# Nanobody variants against an Actinomycetes DUF4440 domain-containing protein

Target sequence: MKDAWDRGDATAYAECFSPDAVYVIFVGTTYIGRRDITECHEALFAKFAKGTTMFLTVLDMRFHGPDTATVLTSGDAAKRAPRPGRGKVQTYTFHRGTDGWTCVSFQNTKRNVLMERTSFLFDRRFRPILQRAI

Starting nanobody (VHH): DVQLVESGGGLVQAGGSLRLSCAASGFTFSDSLMYWGRQAPGKGREWVSGISPSGSNPAYASSVKGRFTISRDNAKNTLYLQMNNLKPEDTALYYCARFVGDGSAAHDYWGQGTQVTVSS

The predicted pose of the binder on its target:
């Protein structure tokens, strides 16, 4: 997936996803299936993502039984490493079928740091438990 | 090179206990989702138990829940499976496995396995 992105190979990128995968980009557009994912990334690689590298950090990974895993990442596609804490956050759902693991659901969310910090000031219960100071 | 080396298998009587270990090298163990699988003679592979990188989210197949405990020691790069109240149907080759999902690609790495045989 990263390798396919870095060389601009939309077909190889889309092959990391299941045939009917759900793919939601950070502005809310929803793509269904490999054809949709391929075509939107062909357009993206031709203009906006040309020469970009995928910079992602894994934040969490979990099993939900024998054939399902979720992965949480932070980061972005950029020409140089993005500034810490200013990227996007991604959730991946992987399913293991007879042909191995594929991504069946992907969601990308752009962080709004100002809105996040403002919400924490209004009520400290908006701050995630693992981020609360002692 | 990724290496996963299982140990601690053996012959045990029903109702007994064993503790499996998996020594990991060639990757950042503390960042990895790990699991145990097993394969009985004439059967396909069965996922037994998995654990998150931090050790905080253990998961179990229904057939072993309450009897088996997965744990990890990230300082020692070692995955464990404590198996209690063993039954003859637990007889299998037990594999340590690493799930790789670093930024979108997903695949598994498997160890060679350690044999567990439970006699009645």
């Amino acid at each position: 997936m990263k390798d396919a992105w870095d060389r601009g190979d939309a077909t190889a990128y889309a092959e990391c996803f299941s045939p009917d995968a759900v793919y939601v980009i950070f502005v809310g557009t929803t793509y269904i299936g490999r054809r949709d994912i391929t075509e939107c990334h062909e357009a993206l690689f031709a203009k906006f993502a040309k020469g970009t590298t995928m910079f992602l950090t894994v934040l969490d990974m979990r099993f939900h039984g024998p054939d399902t895993a979720t992965v949480l990442t932070s980061g972005d596609a950029a020409k140089r490493a993005p500034r810490p804490g200013r990227g996007k956050v991604q959730t991946y759902t992987f399913h293991r079928g007879t042909d191995g693991w594929t991504c069946v659901s992907f969601q990308n969310t752009k962080r709004n740091v100002l809105m996040e910090r403002t919400s924490f000031l209004f009520d400290r219960r908006f701050r995630p438990i693992l981020q609360r100071a002692i | 090179d990724v290496q996963l080396v299982e140990s601690g298998g053996g012959l045990v009587q029903a109702g007994g206990s064993l503790r499996l270990s998996c020594a990991a090298s060639g990757f950042t163990f503390s960042d990895s989702l790990m699991y145990w699988g097993r394969q009985a003679p004439g059967k396909g592979r069965e996922w037994v138990s998995g654990i998150s990188p931090s050790g905080s989210n253990p998961a179990y197949a229904s057939s072993v829940k309450g009897r088996f405990t997965i744990s990890r020691d990230n300082a020692k790069n070692t995955l464990y499976l404590q198996m209690n109240n063993l039954k003859p149907e637990d007889t299998a080759l037990y594999y340590c496995a690493r799930f790789v999902g670093d930024g979108s690609a997903a695949h598994d790495y498997w160890g060679q396995g350690t044999q567990v045989t439970v006699s009645s």

The starting nanobody sits on a largely hydrophobic set of target strands, around Met61, Arg62, Phe63, Phe94 and Trp101. All three of its binding loops (CDRs) take part, along with framework Trp47. Residues are numbered sequentially along each chain, not by an antibody scheme.

All structures and binding effects described here are computed, not measured. Each variant is built on and compared with the reference, meaning the best design so far.

## 1. A106L

What happens when CDR3 Ala106, which rests against target Phe94 and Trp101, grows into leucine?

The change is predicted to be harmful and is dropped. No reliable binding geometry emerges, so crowding against the two aromatic rings is only a possible explanation.

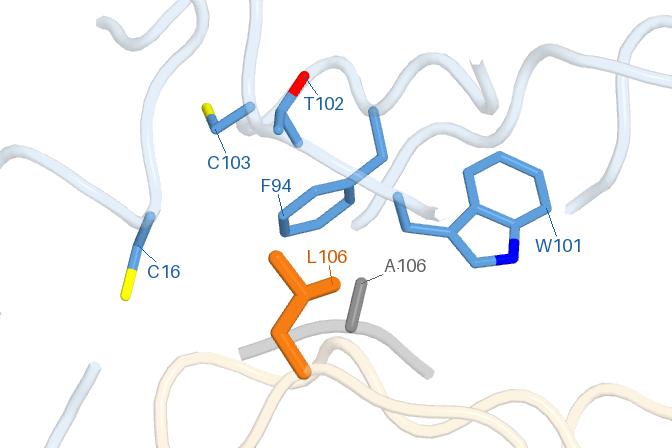
A106L is shown with the old side chain in gray, the new one in orange and target residues, including Phe94 and Trp101, in blue. Only one of the repeated predictions is pictured each time, with dashes for its possible hydrogen bonds; the description keeps to bonds found in a majority of the models.

## 2. L33P+F99L

CDR1 Leu33 touches target Met61, Arg62 and Phe63, while CDR3 Phe99 meets target Met61, Phe63, Ala69, Phe94 and Trp101. How do proline and leucine fare in their places?

This pair is predicted to be very harmful, and the starting design remains the reference. The variant cannot be placed with confidence. Proline may distort CDR1 and leucine may underfill the ring's space, but their effects cannot be separated.

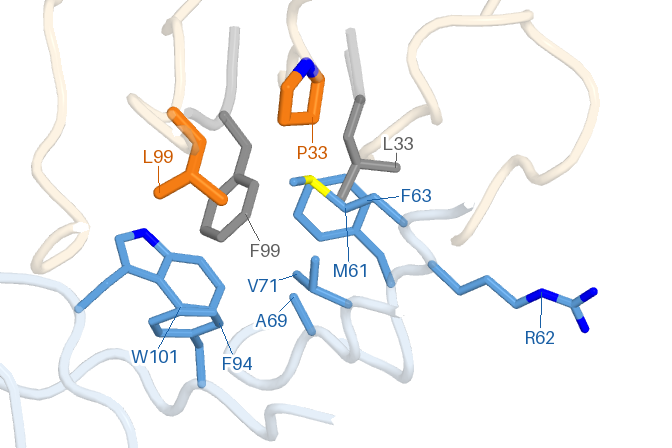
L33P+F99L is shown with target Met61, Arg62, Phe63, Phe94 and Trp101.

## 3. A106W

What if binder Ala106 becomes tryptophan, putting an aromatic ring beside target Phe94 and Trp101?

Tryptophan is predicted to be harmful, so alanine stays. Again there is no dependable model of the complex. With both larger side chains faring poorly, space here seems limited.

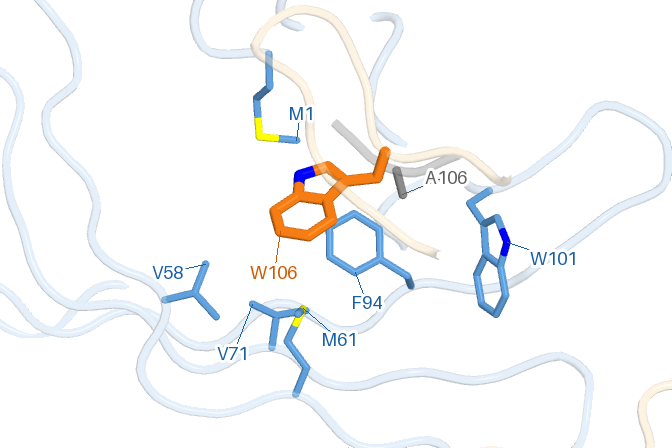
A106W appears with target Met61, Val71, Phe94 and Trp101.

## 4. L33M+F99W

Binder Leu33 and Phe99 both lean on target Met61 and Phe63. What comes of a flexible methionine at the first position and a broader ring at the second?

Together the changes are predicted to be very helpful, and this variant becomes the reference. Met33 keeps leucine's partners, while Trp99 keeps phenylalanine's and adds target Val71.

The nanobody also shifts. Its Ser52 gains a hydrogen bond to the target Met61 backbone, and its Ala59 reaches target Phe63. Binder Tyr35 and Asp108 lose their hydrogen bond and salt bridge to target Arg96, and binder Ala106 leaves target Phe94. Fuller hydrophobic packing plausibly outweighs these losses, though this variant alone cannot credit either change.

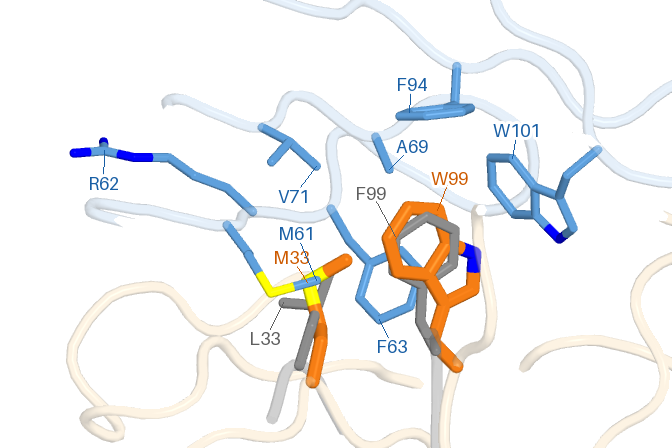
L33M+F99W is shown among target Met61, Phe63, Val71, Phe94 and Trp101.

## 5. S52T

CDR2 Ser52 hydrogen-bonds to the backbone of target Met61. How does threonine, with the same hydroxyl and an extra methyl, compare?

It is predicted to be harmful, and serine is retained. Thr52 touches target Arg62 but loses the backbone bond, perhaps because branching misaligns the hydroxyl. Binder Asn57 and Ala59 also lose packing, despite gains for binder Ala106 at target Phe94 and binder Asp108 at target Trp101.

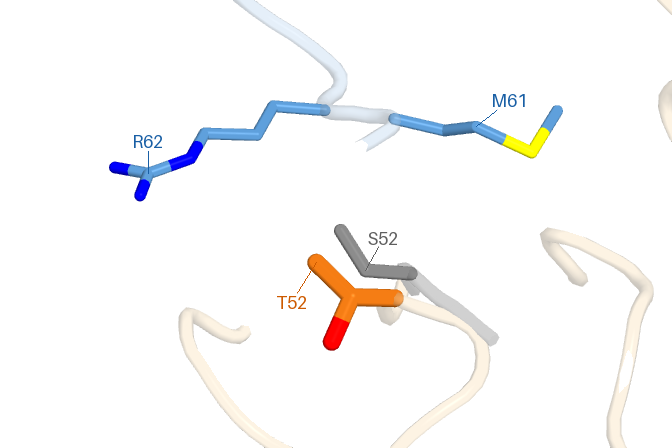
S52T is drawn beside target Met61 and Arg62.

## 6. G50S

CDR2 Gly50 only grazes target Phe63. What does a small polar side chain do here?

Serine is predicted to be very harmful and is not kept. The complex has no trustworthy arrangement to inspect, but glycine may leave room that the target ring needs for a close approach.

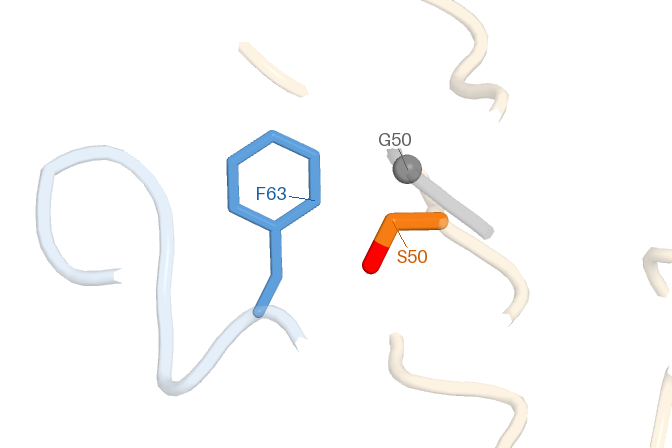
G50S is shown next to target Phe63.

## 7. P53M

How does the design respond when CDR2 Pro53, which lies against target Met61, becomes methionine?

The swap is predicted to be harmful, leaving the reference unchanged. Met53 reaches target Val58 as well as Met61, but binder Ser52 loses its backbone bond and binder Ala59 leaves target Phe63. Proline's rigidity may hold CDR2 in a shape worth more than the added reach.

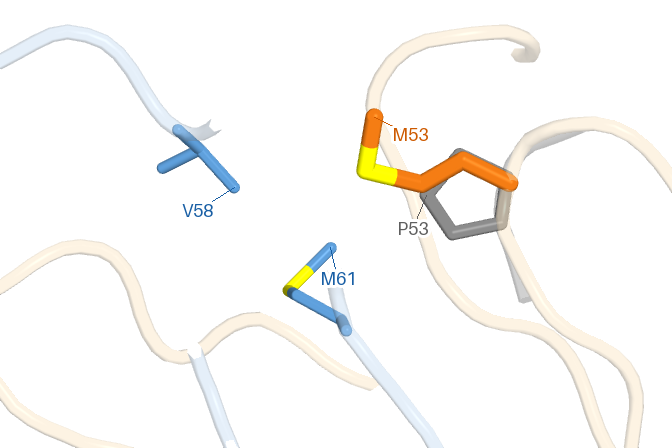
P53M appears with target Val58 and Met61.

## 8. M33K+I51S

Binder Met33 covers target Met61, Arg62 and Phe63, while binder Ile51 just brushes that phenylalanine. What follows from making one charged and the other polar?

The combination is predicted to be very harmful, and neither change is carried forward. No convincing complex is modelled. Lysine would bring positive charge near hydrophobic side chains and target Arg62, and serine might weaken the nanobody's own packing. Either could be responsible.

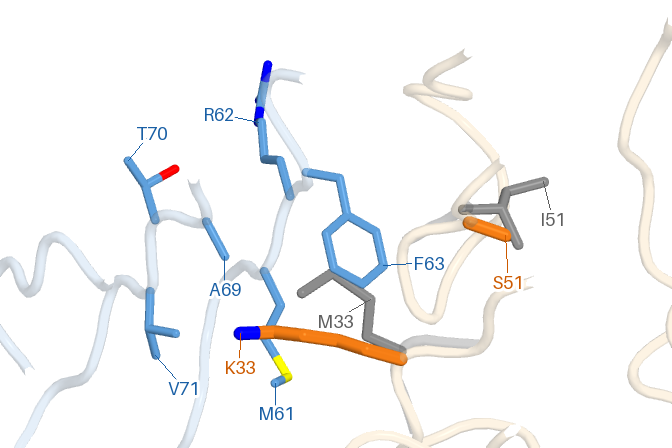
M33K+I51S is laid onto the earlier design's pose, near target Met61, Arg62 and Phe63.

## 9. S104P

CDR3 Ser104 has no consistent partner on the target. What does proline make of this position?

Proline is predicted to be helpful and joins the reference. It nestles against target Met1, Tyr13, Cys16, Phe17, Tyr92 and Cys103. Binder Ala106 also regains target Phe94, and binder Asp108 hydrogen-bonds to target Trp101. The nonpolar ring probably suits this aromatic, sulfur-rich patch and may also steady the loop.

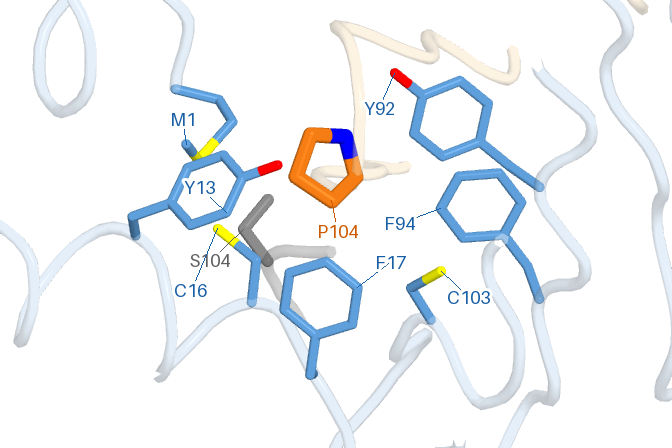
S104P is shown with target Met1, Tyr13, Cys16 and Phe17, with the earlier binder laid onto the variant's pose.

## 10. S52T

With Pro104 in place, binder Ser52 still bonds to the target Met61 backbone. How does threonine fare in this setting?

Once more it is predicted to be harmful, so Ser52 stays. Thr52 again trades the bond for contact with target Arg62. This time binder Asn57 loses a hydrogen bond to that arginine, and binder Trp99 loses target Met61. The repeat suggests that serine's backbone bond matters.

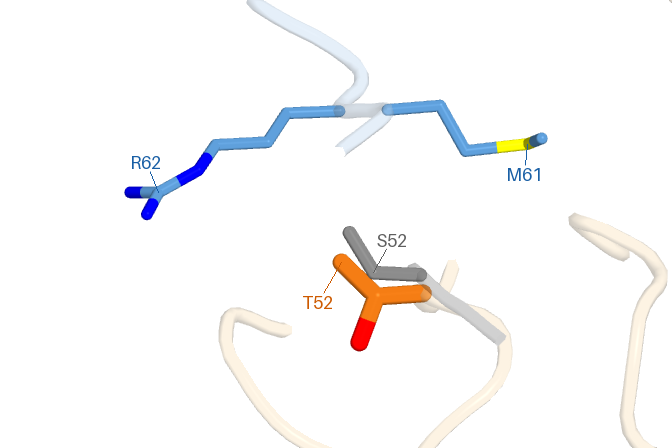
S52T is shown with target Met61 and Arg62.

## 11. A59R

CDR2 Ala59 sits against target Phe63. What is the effect of a long, charged arginine?

The change is predicted to be harmless but brings no clear gain, and the reference keeps alanine. Arg59 touches the same ring, possibly through its hydrocarbon stem while the charge stays in water.

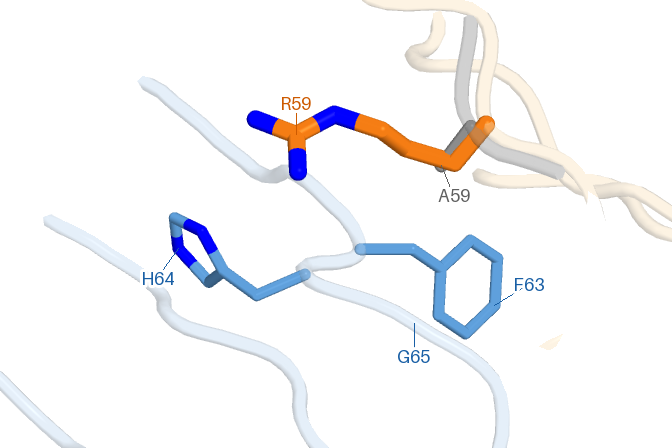
A59R appears alongside target Phe63, His64 and Gly65.

## 12. G101F

CDR3 Gly101 makes only glancing contact with target Met61. What happens when it becomes phenylalanine?

This change is predicted to be helpful, giving a new reference. Phe101 lies against target Leu56, Val58, Val71, Thr73, Tyr92 and Phe94, and binder Asp102 gains a backbone-to-backbone hydrogen bond with target Met1. Covering this mostly nonpolar strand surface likely outweighs two lost contacts, binder Pro104 with target Tyr92 and binder Ala106 with target Trp101.

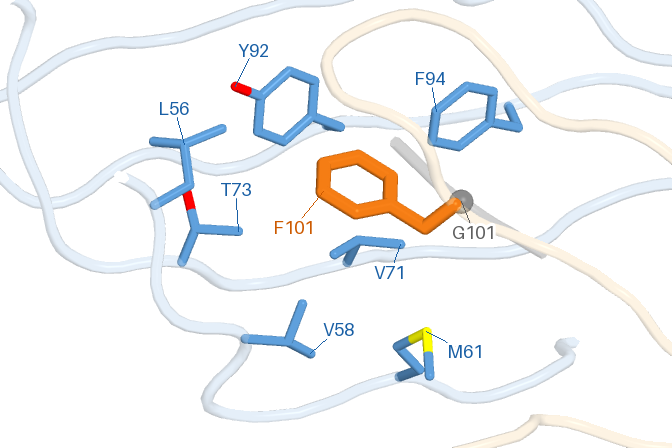
G101F is shown among target Leu56, Val58, Val71, Thr73, Tyr92 and Phe94.

## 13. G50L

Binder Gly50 scarcely reaches target Phe63. How does a hydrophobic leucine do beside that ring?

Leucine is predicted to be very harmful, and glycine remains. Leu50 contacts target Phe63 and Gly65, but binder Trp47 loses those same partners and binder Ser52 loses its backbone bond. Since polar serine also fares badly at position 50, the likely problem is size more than polarity.

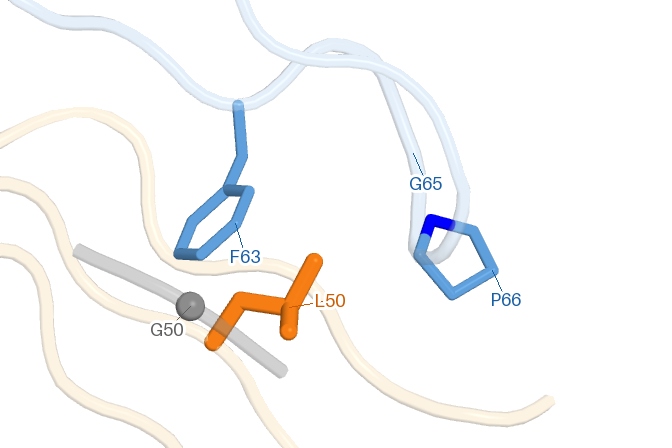
G50L is drawn with target Phe63, Gly65 and Pro66.

## 14. M33L

Binder Met33 touches target Met61, Arg62 and Phe63. What if it returns to the original leucine?

The reversal is predicted to be harmless, with no real advantage, so Met33 stays. Leucine meets the same target residues. This points to F99W as the main source of the gain in variant 4, although CDR3 has changed since then.

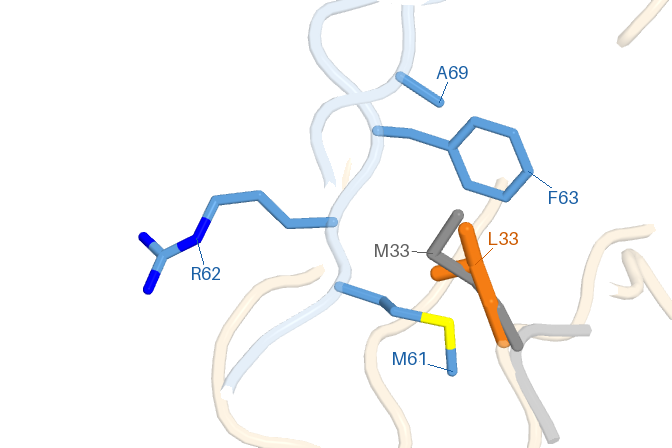
M33L appears with target Met61, Arg62, Phe63 and Ala69.

## 15. S52Y

What happens when binder Ser52, bonded to the target Met61 backbone, gives way to tyrosine?

Tyrosine is predicted to be harmful, and the reference stands. Like threonine, it touches target Arg62 and forfeits the backbone bond. Binder Asn57 and Ala59 lose their contacts too. A hydroxyl alone seems insufficient without serine's compact shape.

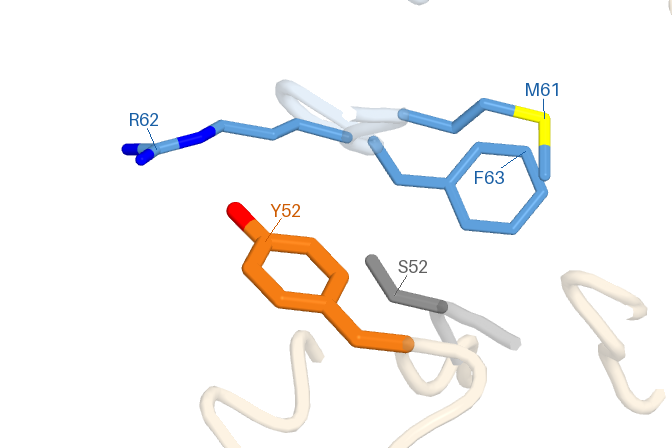
S52Y is shown beside target Met61, Arg62 and Phe63.

## The resulting design and what the target wants

The best design overall is variant 12, which carries L33M+F99W+G101F+S104P. It is predicted to bind far better than the start, with a confidently modelled interface.

Final sequence: DVQLVESGGGLVQAGGSLRLSCAASGFTFSDSMMYWGRQAPGKGREWVSGISPSGSNPAYASSVKGRFTISRDNAKNTLYLQMNNLKPEDTALYYCARWVFDGPAAHDYWGQGTQVTVSS

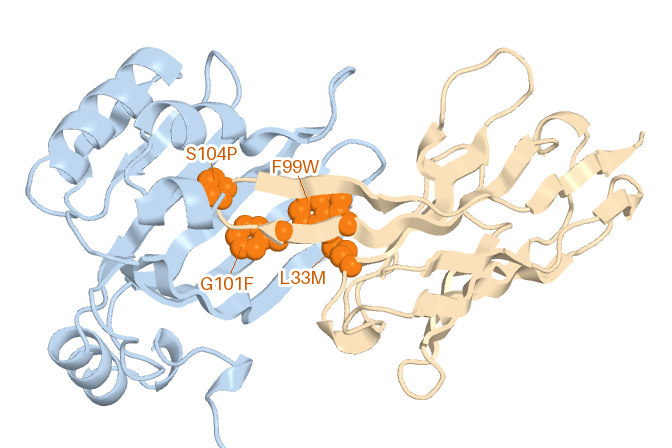
The whole final complex shows the target in pale blue and the binder in pale orange, with side chains that differ from the start as orange spheres.

The predictions favor hydrophobic rings in CDR3: Trp99 against target Met61, Phe63, Phe94 and Trp101, Phe101 over the patch around target Val58 and Tyr92, and Pro104 beside target Tyr13, Cys16 and Phe17. Binder position 33 accepts methionine or leucine, and position 59 alanine or arginine. Binder Tyr35 and Trp47 also rest on target Phe63, though neither is varied here.

Elsewhere on the binder, the predictions favor compact residues: Gly50, Pro53, Ala106, and Ser52 with its bond to the target Met61 backbone. They argue against added bulk at these positions and, less certainly, against the paired changes that put proline or lysine at 33, serine at 51 or leucine at 99. New contacts appear most useful when they cover fresh nonpolar surface while leaving the CDR2 contacts intact.